# Minibinder changes against a zinc-binding protein

The target is a zinc-binding protein from an Actinomycetes bacterium.

Target sequence: MIGVMPCSGACNVGQMSTKAVVESIRRRPGEIGFVCALGLPLQIPGIVKKAHENYTHHIAVNGCSVACATKALQSVGIEPEASLLVTEAICYEKNGDLTDETRLPELVDRVLAEVDAVATRRS

Starting binder sequence: MSDEEKEEFFEDFDDRRADAIMRGDAEEQLRLFRRGIRTMRENGFPERHVRFFQAIYDEVAAQ

The two are predicted to dock like this:
Amino acid sequence: MIGVMPCSGACNVGQMSTKAVVESIRRRPGEIGFVCALGLPLQIPGIVKKAHENYTHHIAVNGCSVACATKALQSVGIEPEASLLVTEAICYEKNGDLTDETRLPELVDRVLAEVDAVATRRS
Amino acid sequence: MSDEEKEEFFEDFDDRRADAIMRGDAEEQLRLFRRGIRTMRENGFPERHVRFFQAIYDEVAAQ
């Protein structure tokens, strides 16, 4: 199973990362797990253990160049196979519109492409 | 709060947060964070946990 972690941020690109991860899991049932976006940065022991034990590979979906999801994974000794940035992957700008889902399908496609690439390589 | 209870707290919270995000429901996000912060304070969580939640709450509230 592949672990996919969104950004914990509340801005539009951060929330877009969460939306994309949730939709990607729905499209790949049993293949993708959600890495806890709030518990992992705080290094909650059970969540860190699951991040290591439940997944063979990890993908970070970051909202912006701060790369919060990538840094959280790295802080517990996990190097993600891919690190996506919403602002670069779909050329999306940070704004305050939390309901703006423009280009969410494109972001989901990018996440799924990374998942599928990892799945192909592990065989 | 035990390690198992903390794990469940964060997993349940993140599930509820993700659901509110999928619906575009900023007010539910604010309610979740207020309740989460209260729960953390009542159970003696480290201040860094509270500050982490507070910072996210403040971002949602500023929208």

Every structure and binding outcome described here comes from computation, and none from experimental measurement.

## Mutant 1

The binder changes are lysine 6 to methionine and arginine 17 to tyrosine. Lys6 only grazes target Ile44, while Arg17 lies against target Leu38.

The pair is predicted to be harmless, and the starting design remains the running best. Met6 stays peripheral. Tyr17 keeps the Leu38 contact and hydrogen-bonds to the target's Ser8 backbone. Binder Asp14 also gains backbone hydrogen bonds, but binder Phe10 loses some packing, so gains and losses may cancel.

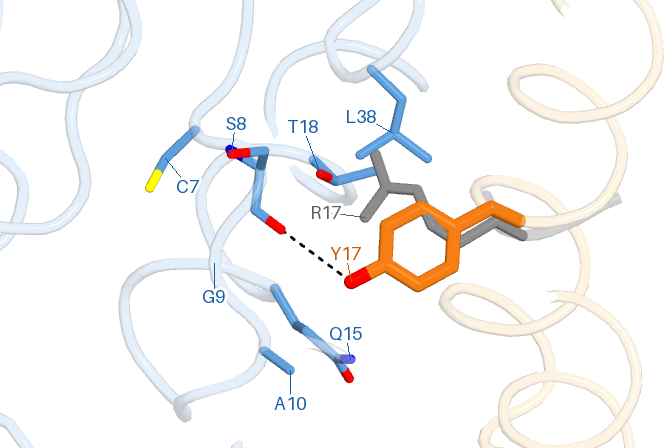
Arginine 17 to tyrosine near target Ser8 and Leu38, with the old side chain gray, the new one orange and target residues blue. Throughout, dashed lines are the polar contacts of just the one model drawn; a bond that most other predictions lack is treated as absent in the text.

## Mutant 2

In the binder's first helix, this mutant changes phenylalanine 13 to valine and aspartate 14 to glutamate. Phe13 touches target Leu38. Asp14 meets target Phe34 and Cys36 and hydrogen-bonds to the Ala37 backbone.

The mutant is superior by the score and becomes the running best. Val13 still reaches Leu38, and Glu14 adds Leu38 to the aspartate's contacts. Its extra methylene plausibly improves packing while preserving the hydrogen bond, although neither change is tested alone.

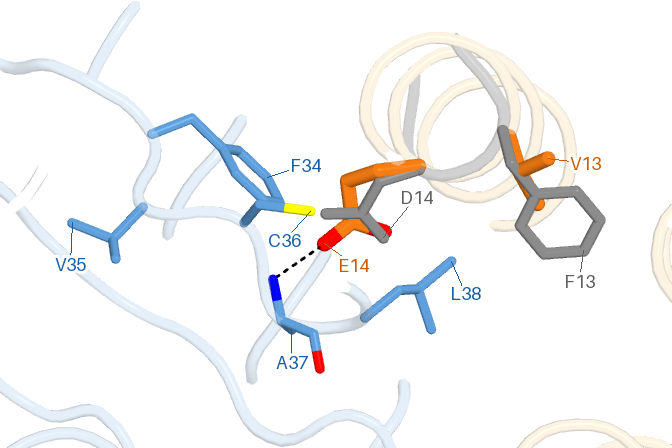
Aspartate 14 to glutamate and phenylalanine 13 to valine, with target Phe34, Cys36, Ala37 and Leu38.

## Mutant 3

The binder's third helix receives histidine 49 to leucine and glutamate 59 to leucine. His49 rests on target Leu42, and Glu59 both touches target Ala10 and Cys11 and hydrogen-bonds to their backbone.

These changes are expected to reduce affinity and are discarded. Leu49 retains Leu42, but Leu59, whose side chain cannot hydrogen-bond, touches only Ala10. Binder Phe10 and Val60 also lose contacts. A looser hold on the target's Ala10–Cys11 loop may contribute.

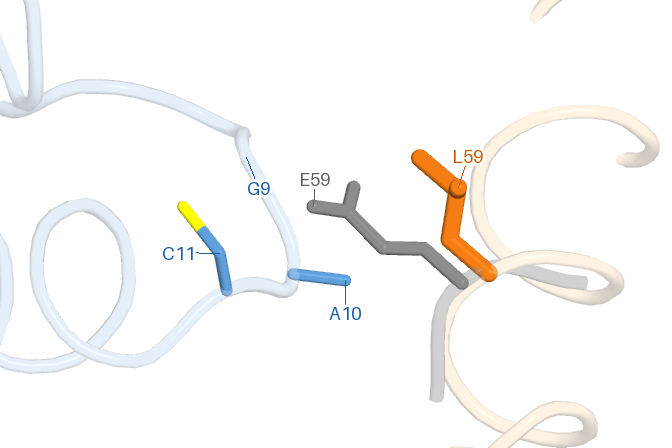
Glutamate 59 to leucine beside target Gly9, Ala10 and Cys11.

## Mutant 4

Here the binder changes are valine 13 to methionine and glutamate 59 to phenylalanine. Val13 contacts target Leu38, while Glu59 holds the backbone of target Ala10 and Cys11.

The score is essentially unchanged, so the running best stands. Met13 merely brushes Leu38. Phe59 gives up the hydrogen bonds but, unlike leucine, covers both Ala10 and Cys11, suggesting that broad packing can substitute for polar contact here.

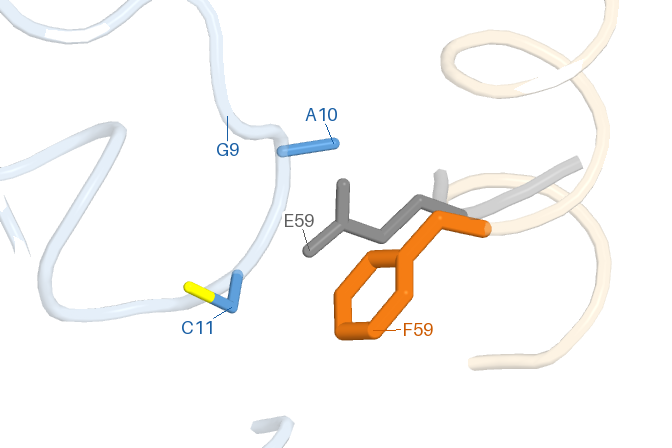
Glutamate 59 to phenylalanine beside target Gly9, Ala10 and Cys11.

## Mutant 5

This mutant changes binder arginine 48 to lysine and phenylalanine 53 to valine. Arg48 makes glancing contact with target Leu42, and Phe53 sits against target Leu38.

By the score it is inferior, and it is set aside. Neither new residue consistently reaches the target, and binder Glu59 loses its hydrogen bond to target Cys11. Valine is probably too short to replace the ring against Leu38, though the lysine may share the cost.

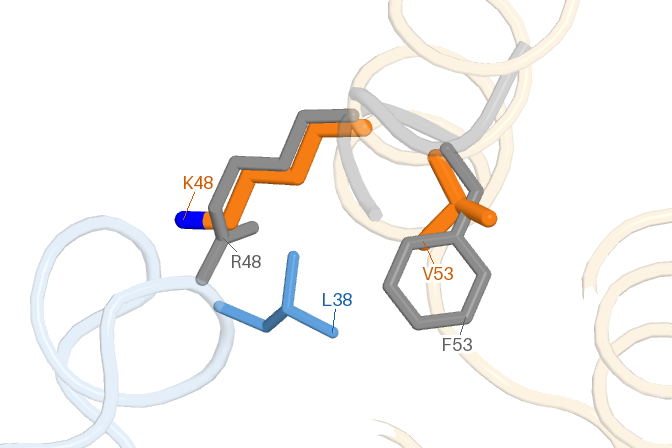
Phenylalanine 53 to valine and arginine 48 to lysine, shown with target Leu38.

## Mutant 6

The binder takes valine 13 to phenylalanine, restoring the original residue, and valine 60 to leucine. The valines touch target Leu38 and Ala10, respectively.

No appreciable change in affinity is predicted, and neither change is kept. Both larger residues retain those partners, while binder Glu14 and Arg17 lose contact with Leu38 and binder Gln63 with target Leu98. Position 13 appears tolerant, which points tentatively to Glu14 as the useful change in mutant 2.

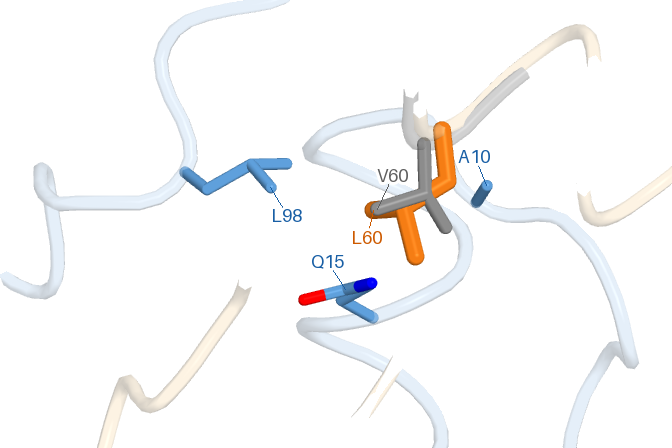
Valine 60 to leucine with target Ala10, Gln15 and Leu98.

## Mutant 7

The binder's first helix receives glutamate 7 to alanine and arginine 17 to tryptophan. Glu7 touches target Gly46 and forms a salt bridge with target Lys50. Arg17 contacts target Leu38.

Together they are expected to enhance affinity, making this the running best. Ala7 keeps only Gly46, but binder Glu11, already a salt-bridge partner of Lys50, now also leans against it. Trp17 spans target Ser8, Ala10 and Leu38. Its broad indole ring likely suits this loop, whose small side chains allow close approach, although the alanine's share is unresolved.

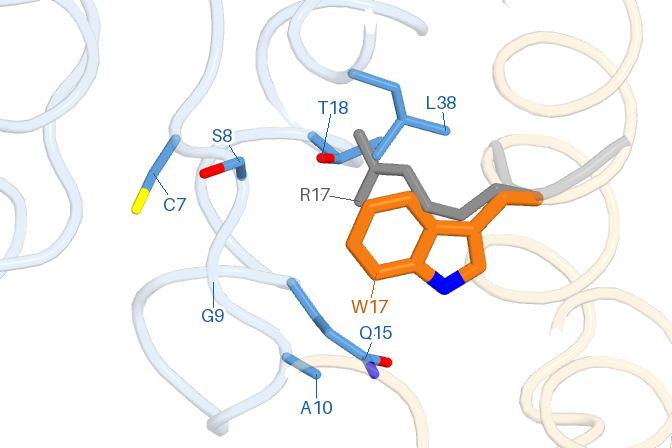
Arginine 17 to tryptophan among target Ser8, Gly9, Ala10 and Leu38.

## Mutant 8

The binder changes are lysine 6 to glutamine and glutamate 14 to alanine. Lys6 skims target Ile44. Glu14 lies along target Phe34, Cys36, Ala37 and Leu38, hydrogen-bonding to the backbone of the last two.

The combination is predicted to be harmful and is dropped. Gln6 settles against Ile44, but Ala14 retains only Leu38 and makes no hydrogen bonds. Removing a side chain that supplies both packing and polar contact is the likelier cause.

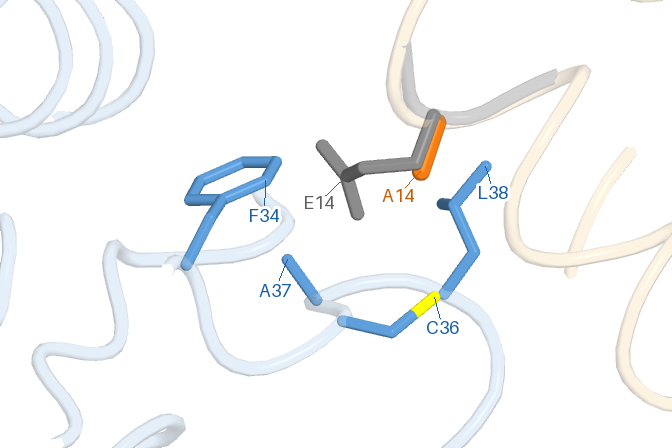
Glutamate 14 to alanine with target Phe34, Cys36, Ala37 and Leu38.

## Mutant 9

Two binder aromatics change, tryptophan 17 to serine and phenylalanine 52 to tryptophan. Trp17 covers target Ser8, Ala10 and Leu38, while Phe52 meets target Leu38, Pro41 and Leu42.

The running best is retained, as this mutant is inferior by the score. Ser17 has no lasting contact with the target. Trp52 touches Ser8, Pro41 and Leu42 and hydrogen-bonds to the Leu38 backbone, but this apparently cannot make up for the ring lost at position 17.

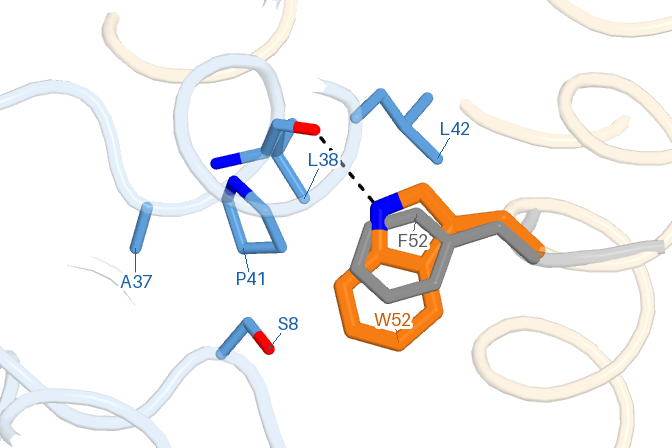
Phenylalanine 52 to tryptophan near target Ser8, Leu38, Pro41 and Leu42.

## Mutant 10

This mutant changes binder glutamate 14 to aspartate and phenylalanine 52 to histidine. Glu14 hydrogen-bonds to the backbone of target Ala37 and Leu38, and Phe52 rests on target Leu38, Pro41 and Leu42.

Reduced affinity is expected, and the pair is not kept. The shorter Asp14 retains the Ala37 hydrogen bond but loses the one to Leu38. His52 touches only Leu42, and its smaller, more polar ring probably fits this hydrophobic patch poorly. Either change could account for the decline.

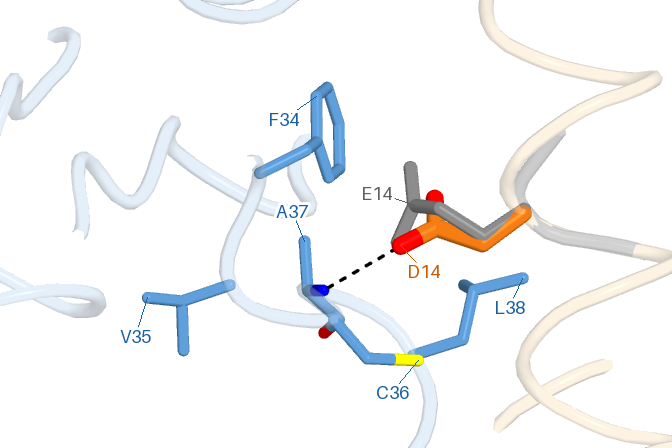
Glutamate 14 to aspartate beside the target stretch from Phe34 to Leu38.

## Mutant 11

The binder's third helix receives tyrosine 57 to arginine and valine 60 to leucine. Tyr57 has no persistent target contact, and Val60 now only grazes target Ala10 and Gln15.

The pair is predicted to be helpful and is carried forward as the running best. Arg57 also stays clear of the target, whereas Leu60 sits against Ala10. Elsewhere, binder Trp17 gains target Gly9, binder Glu11 gains target Cys36, and binder Gln63 hydrogen-bonds to the Ala10 backbone. The binder may be seated more closely, but Leu60 brought no net gain in mutant 6, so Arg57 or the changed surroundings may matter.

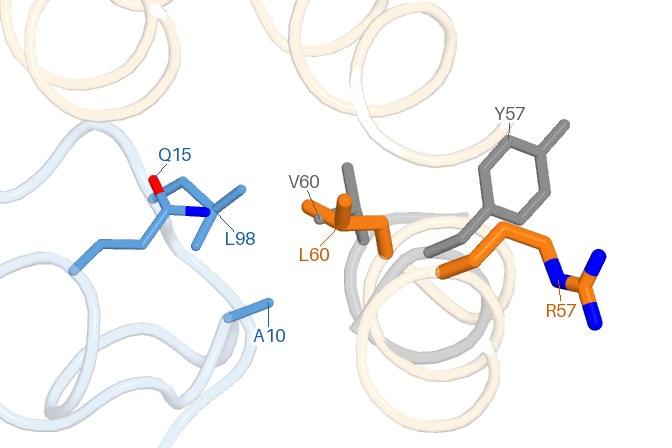
Valine 60 to leucine and tyrosine 57 to arginine, with target Ala10, Gln15 and Leu98.

## Mutant 12

The binder changes are alanine 18 to valine and methionine 40 to leucine. Ala18 lightly touches target Thr18, Val22 and Phe34. Met40, in the second helix, lies away from the interface.

This mutant is inferior by the score and is discarded. Val18 makes firmer contact with Thr18 and Phe34, Leu40 remains off the target, and binder Glu11 loses target Cys36. The contacts offer no clear explanation, though the branched valine may crowd the site or destabilize its helix.

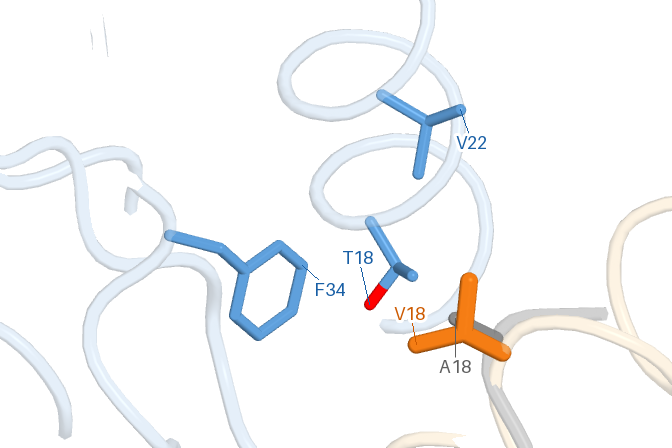
Alanine 18 to valine facing target Thr18, Val22 and Phe34.

## Mutant 13

This mutant changes binder glutamate 11 to alanine and tryptophan 17 to tyrosine. Glu11 touches target Cys36 and Ile47 and forms a salt bridge with target Lys50. Trp17 covers target Ser8 to Ala10 and Leu38.

The changes are predicted to be harmful, leaving the running best in place. Ala11 only brushes Cys36, and Tyr17 exchanges the tryptophan's packing for a hydrogen bond to target Gln15. Binder Glu59 also loses target Cys11. The missing salt bridge and reduced loop coverage could both contribute.

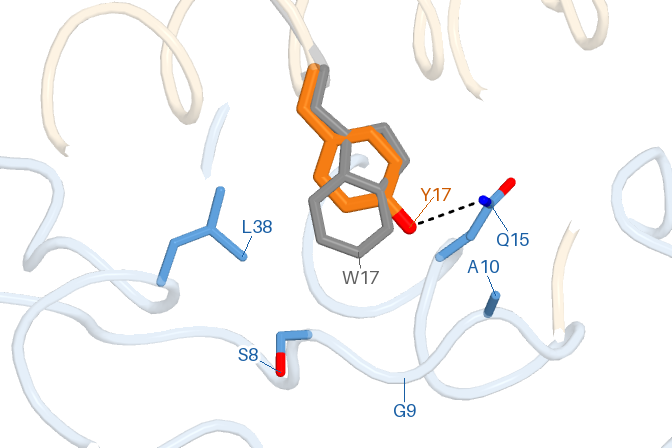
Tryptophan 17 to tyrosine near target Ser8, Gly9, Ala10, Gln15 and Leu38.

## Mutant 14

The binder takes phenylalanine 10 to isoleucine and glutamate 59 to proline. Phe10 nestles among target Leu38, Gly39, Leu42, Ile44 and Ile47, while Glu59 hydrogen-bonds to the backbone of target Ala10 and Cys11.

A large reduction in affinity is expected, and both changes are dropped. Ile10 reaches only Leu38 and Ile47, and Pro59 makes only faint contact with target Ala10 and Leu98. New backbone hydrogen bonds appear elsewhere, but isoleucine probably underfills the hydrophobic site, and proline may distort the third helix.

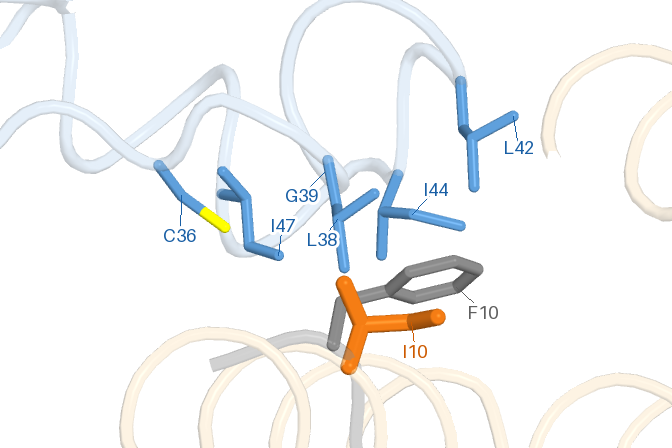
Phenylalanine 10 to isoleucine among target Leu38, Gly39, Leu42, Ile44 and Ile47.

## Mutant 15

The binder changes are alanine 18 to tyrosine and glutamine 29 to tyrosine. Ala18 skims target Thr18, Val22 and Phe34, and Gln29 hydrogen-bonds to target Gln15.

By the score the mutant is far inferior, and it is abandoned. The complex cannot be modelled reliably, so no new contacts can be assigned. Crowding at position 18 would fit the result with valine, but the change at position 29 could also be responsible.

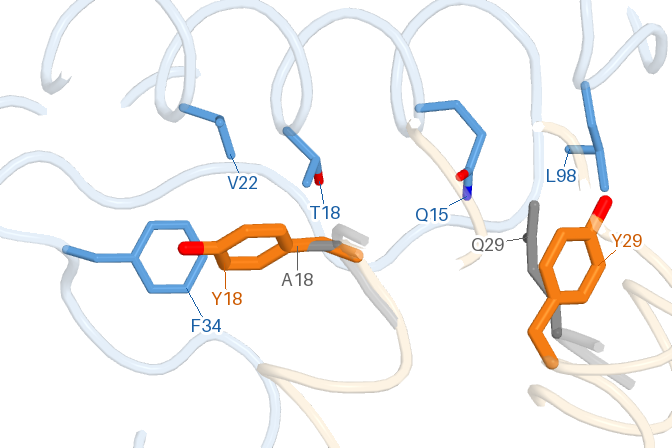
Alanine 18 to tyrosine and glutamine 29 to tyrosine, with target Gln15, Thr18, Val22 and Phe34.

## Mutant 16

Adjacent binder residues change, phenylalanine 52 to leucine and phenylalanine 53 to serine. Both rings touch target Leu38, and Phe52 also meets target Pro41 and Leu42.

This pair is predicted to be severely harmful and is not retained. The binder's placement becomes too uncertain to interpret. Removing both rings plausibly strips hydrophobic cover from Leu38 and may weaken the binder's own core.

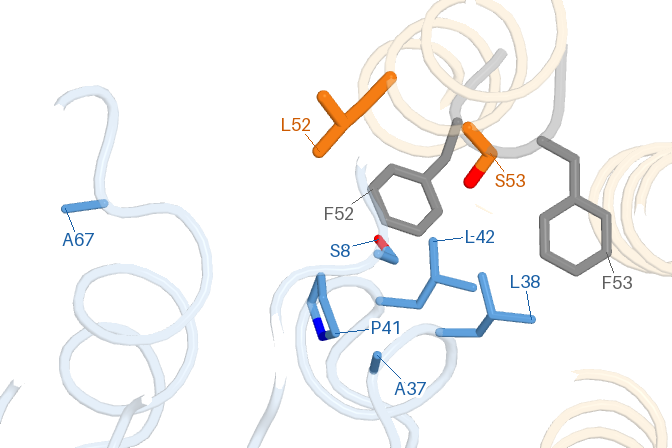
Phenylalanine 52 to leucine and phenylalanine 53 to serine, with target Leu38, Pro41 and Leu42.

## Mutant 17

This mutant changes binder glutamate 11 to phenylalanine and glutamate 14 to valine. Glu11 pairs with target Lys50 and touches Cys36 and Ile47. Glu14 hydrogen-bonds to the backbone of target Ala37 and Leu38.

The running best stays, because the changes are expected to reduce affinity. The hydrophobic replacements preserve most of the packing, but the salt bridge and backbone hydrogen bonds disappear. Packing alone therefore seems insufficient at one or both positions.

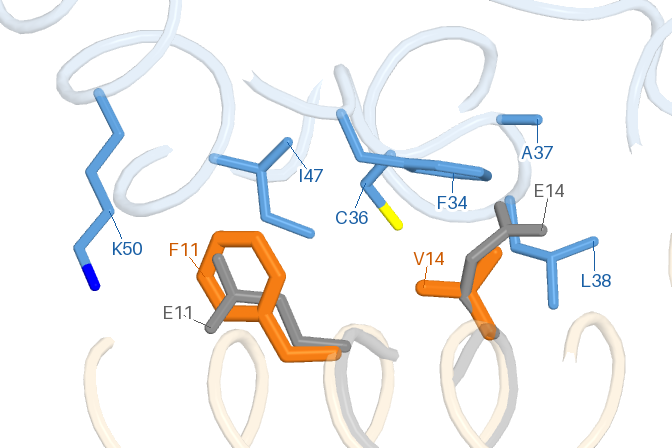
Glutamate 14 to valine and glutamate 11 to phenylalanine, with target Phe34, Cys36, Leu38, Ile47 and Lys50.

## Mutant 18

Two binder side chains are shortened, glutamate 14 to aspartate and isoleucine 21 to valine. Glu14 bonds to the backbone of target Ala37 and Leu38, and Ile21 contacts target Gln15, Thr18 and Lys19.

The result is inferior by the score and is set aside. Val21 keeps the same partners, while Asp14 again loses the Leu38 hydrogen bond. Alongside mutant 10, this suggests that glutamate's reach matters.

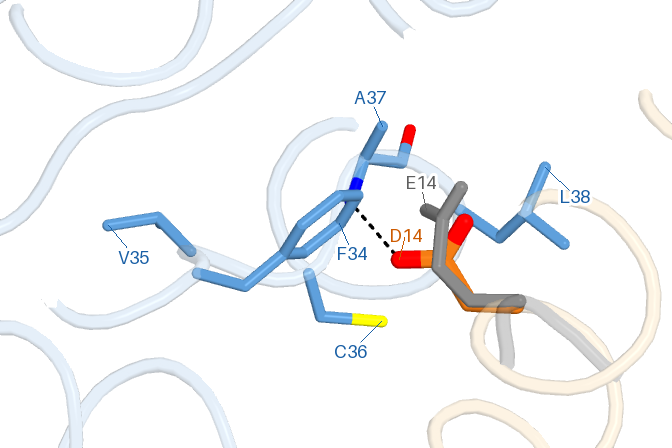
Glutamate 14 to aspartate with target Phe34, Cys36, Ala37 and Leu38.

## Overall best design and target preferences

Mutant 11 is the overall best and is far superior to the start by the score, with a confidently predicted interface. It carries glutamate 7 to alanine, phenylalanine 13 to valine, aspartate 14 to glutamate, arginine 17 to tryptophan, tyrosine 57 to arginine and valine 60 to leucine.

Final binder sequence: MSDEEKAEFFEDVEDRWADAIMRGDAEEQLRLFRRGIRTMRENGFPERHVRFFQAIRDELAAQ

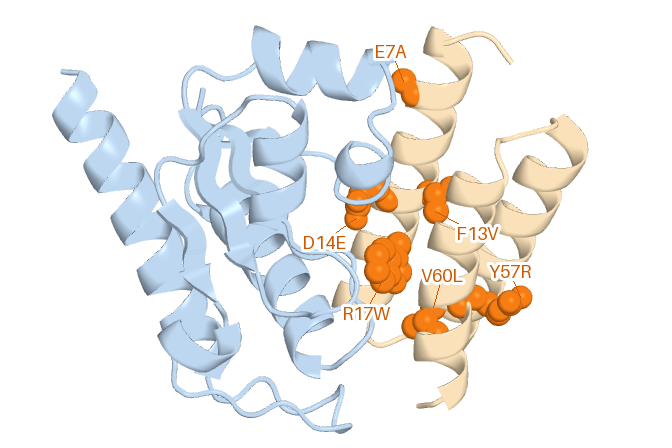
The whole final complex, with the target pale blue, the binder pale orange and side chains that differ from the start as orange spheres.

Because changes come in pairs, individual preferences are inferences. The predictions favor a hydrophobic surround for target Leu38 and its neighbors, supplied chiefly by binder Phe10, Phe52 and Phe53, with binder Trp17 extending over the target's Ser8–Ala10 loop. They also favor glutamate at binder position 14, long enough to bond to the backbone of both Ala37 and Leu38, and at position 11, opposite target Lys50.

Binder position 59 appears to need contact with both target Ala10 and Cys11, which glutamate or phenylalanine provides, and Leu60 is favored in company with Arg57. Position 13 tolerates several hydrophobic residues, and the salt bridge from position 7 seems dispensable. The predictions argue against shrinking the central aromatics, shortening Glu14, removing the charge at position 11 or 14, enlarging Ala18, or placing proline at position 59.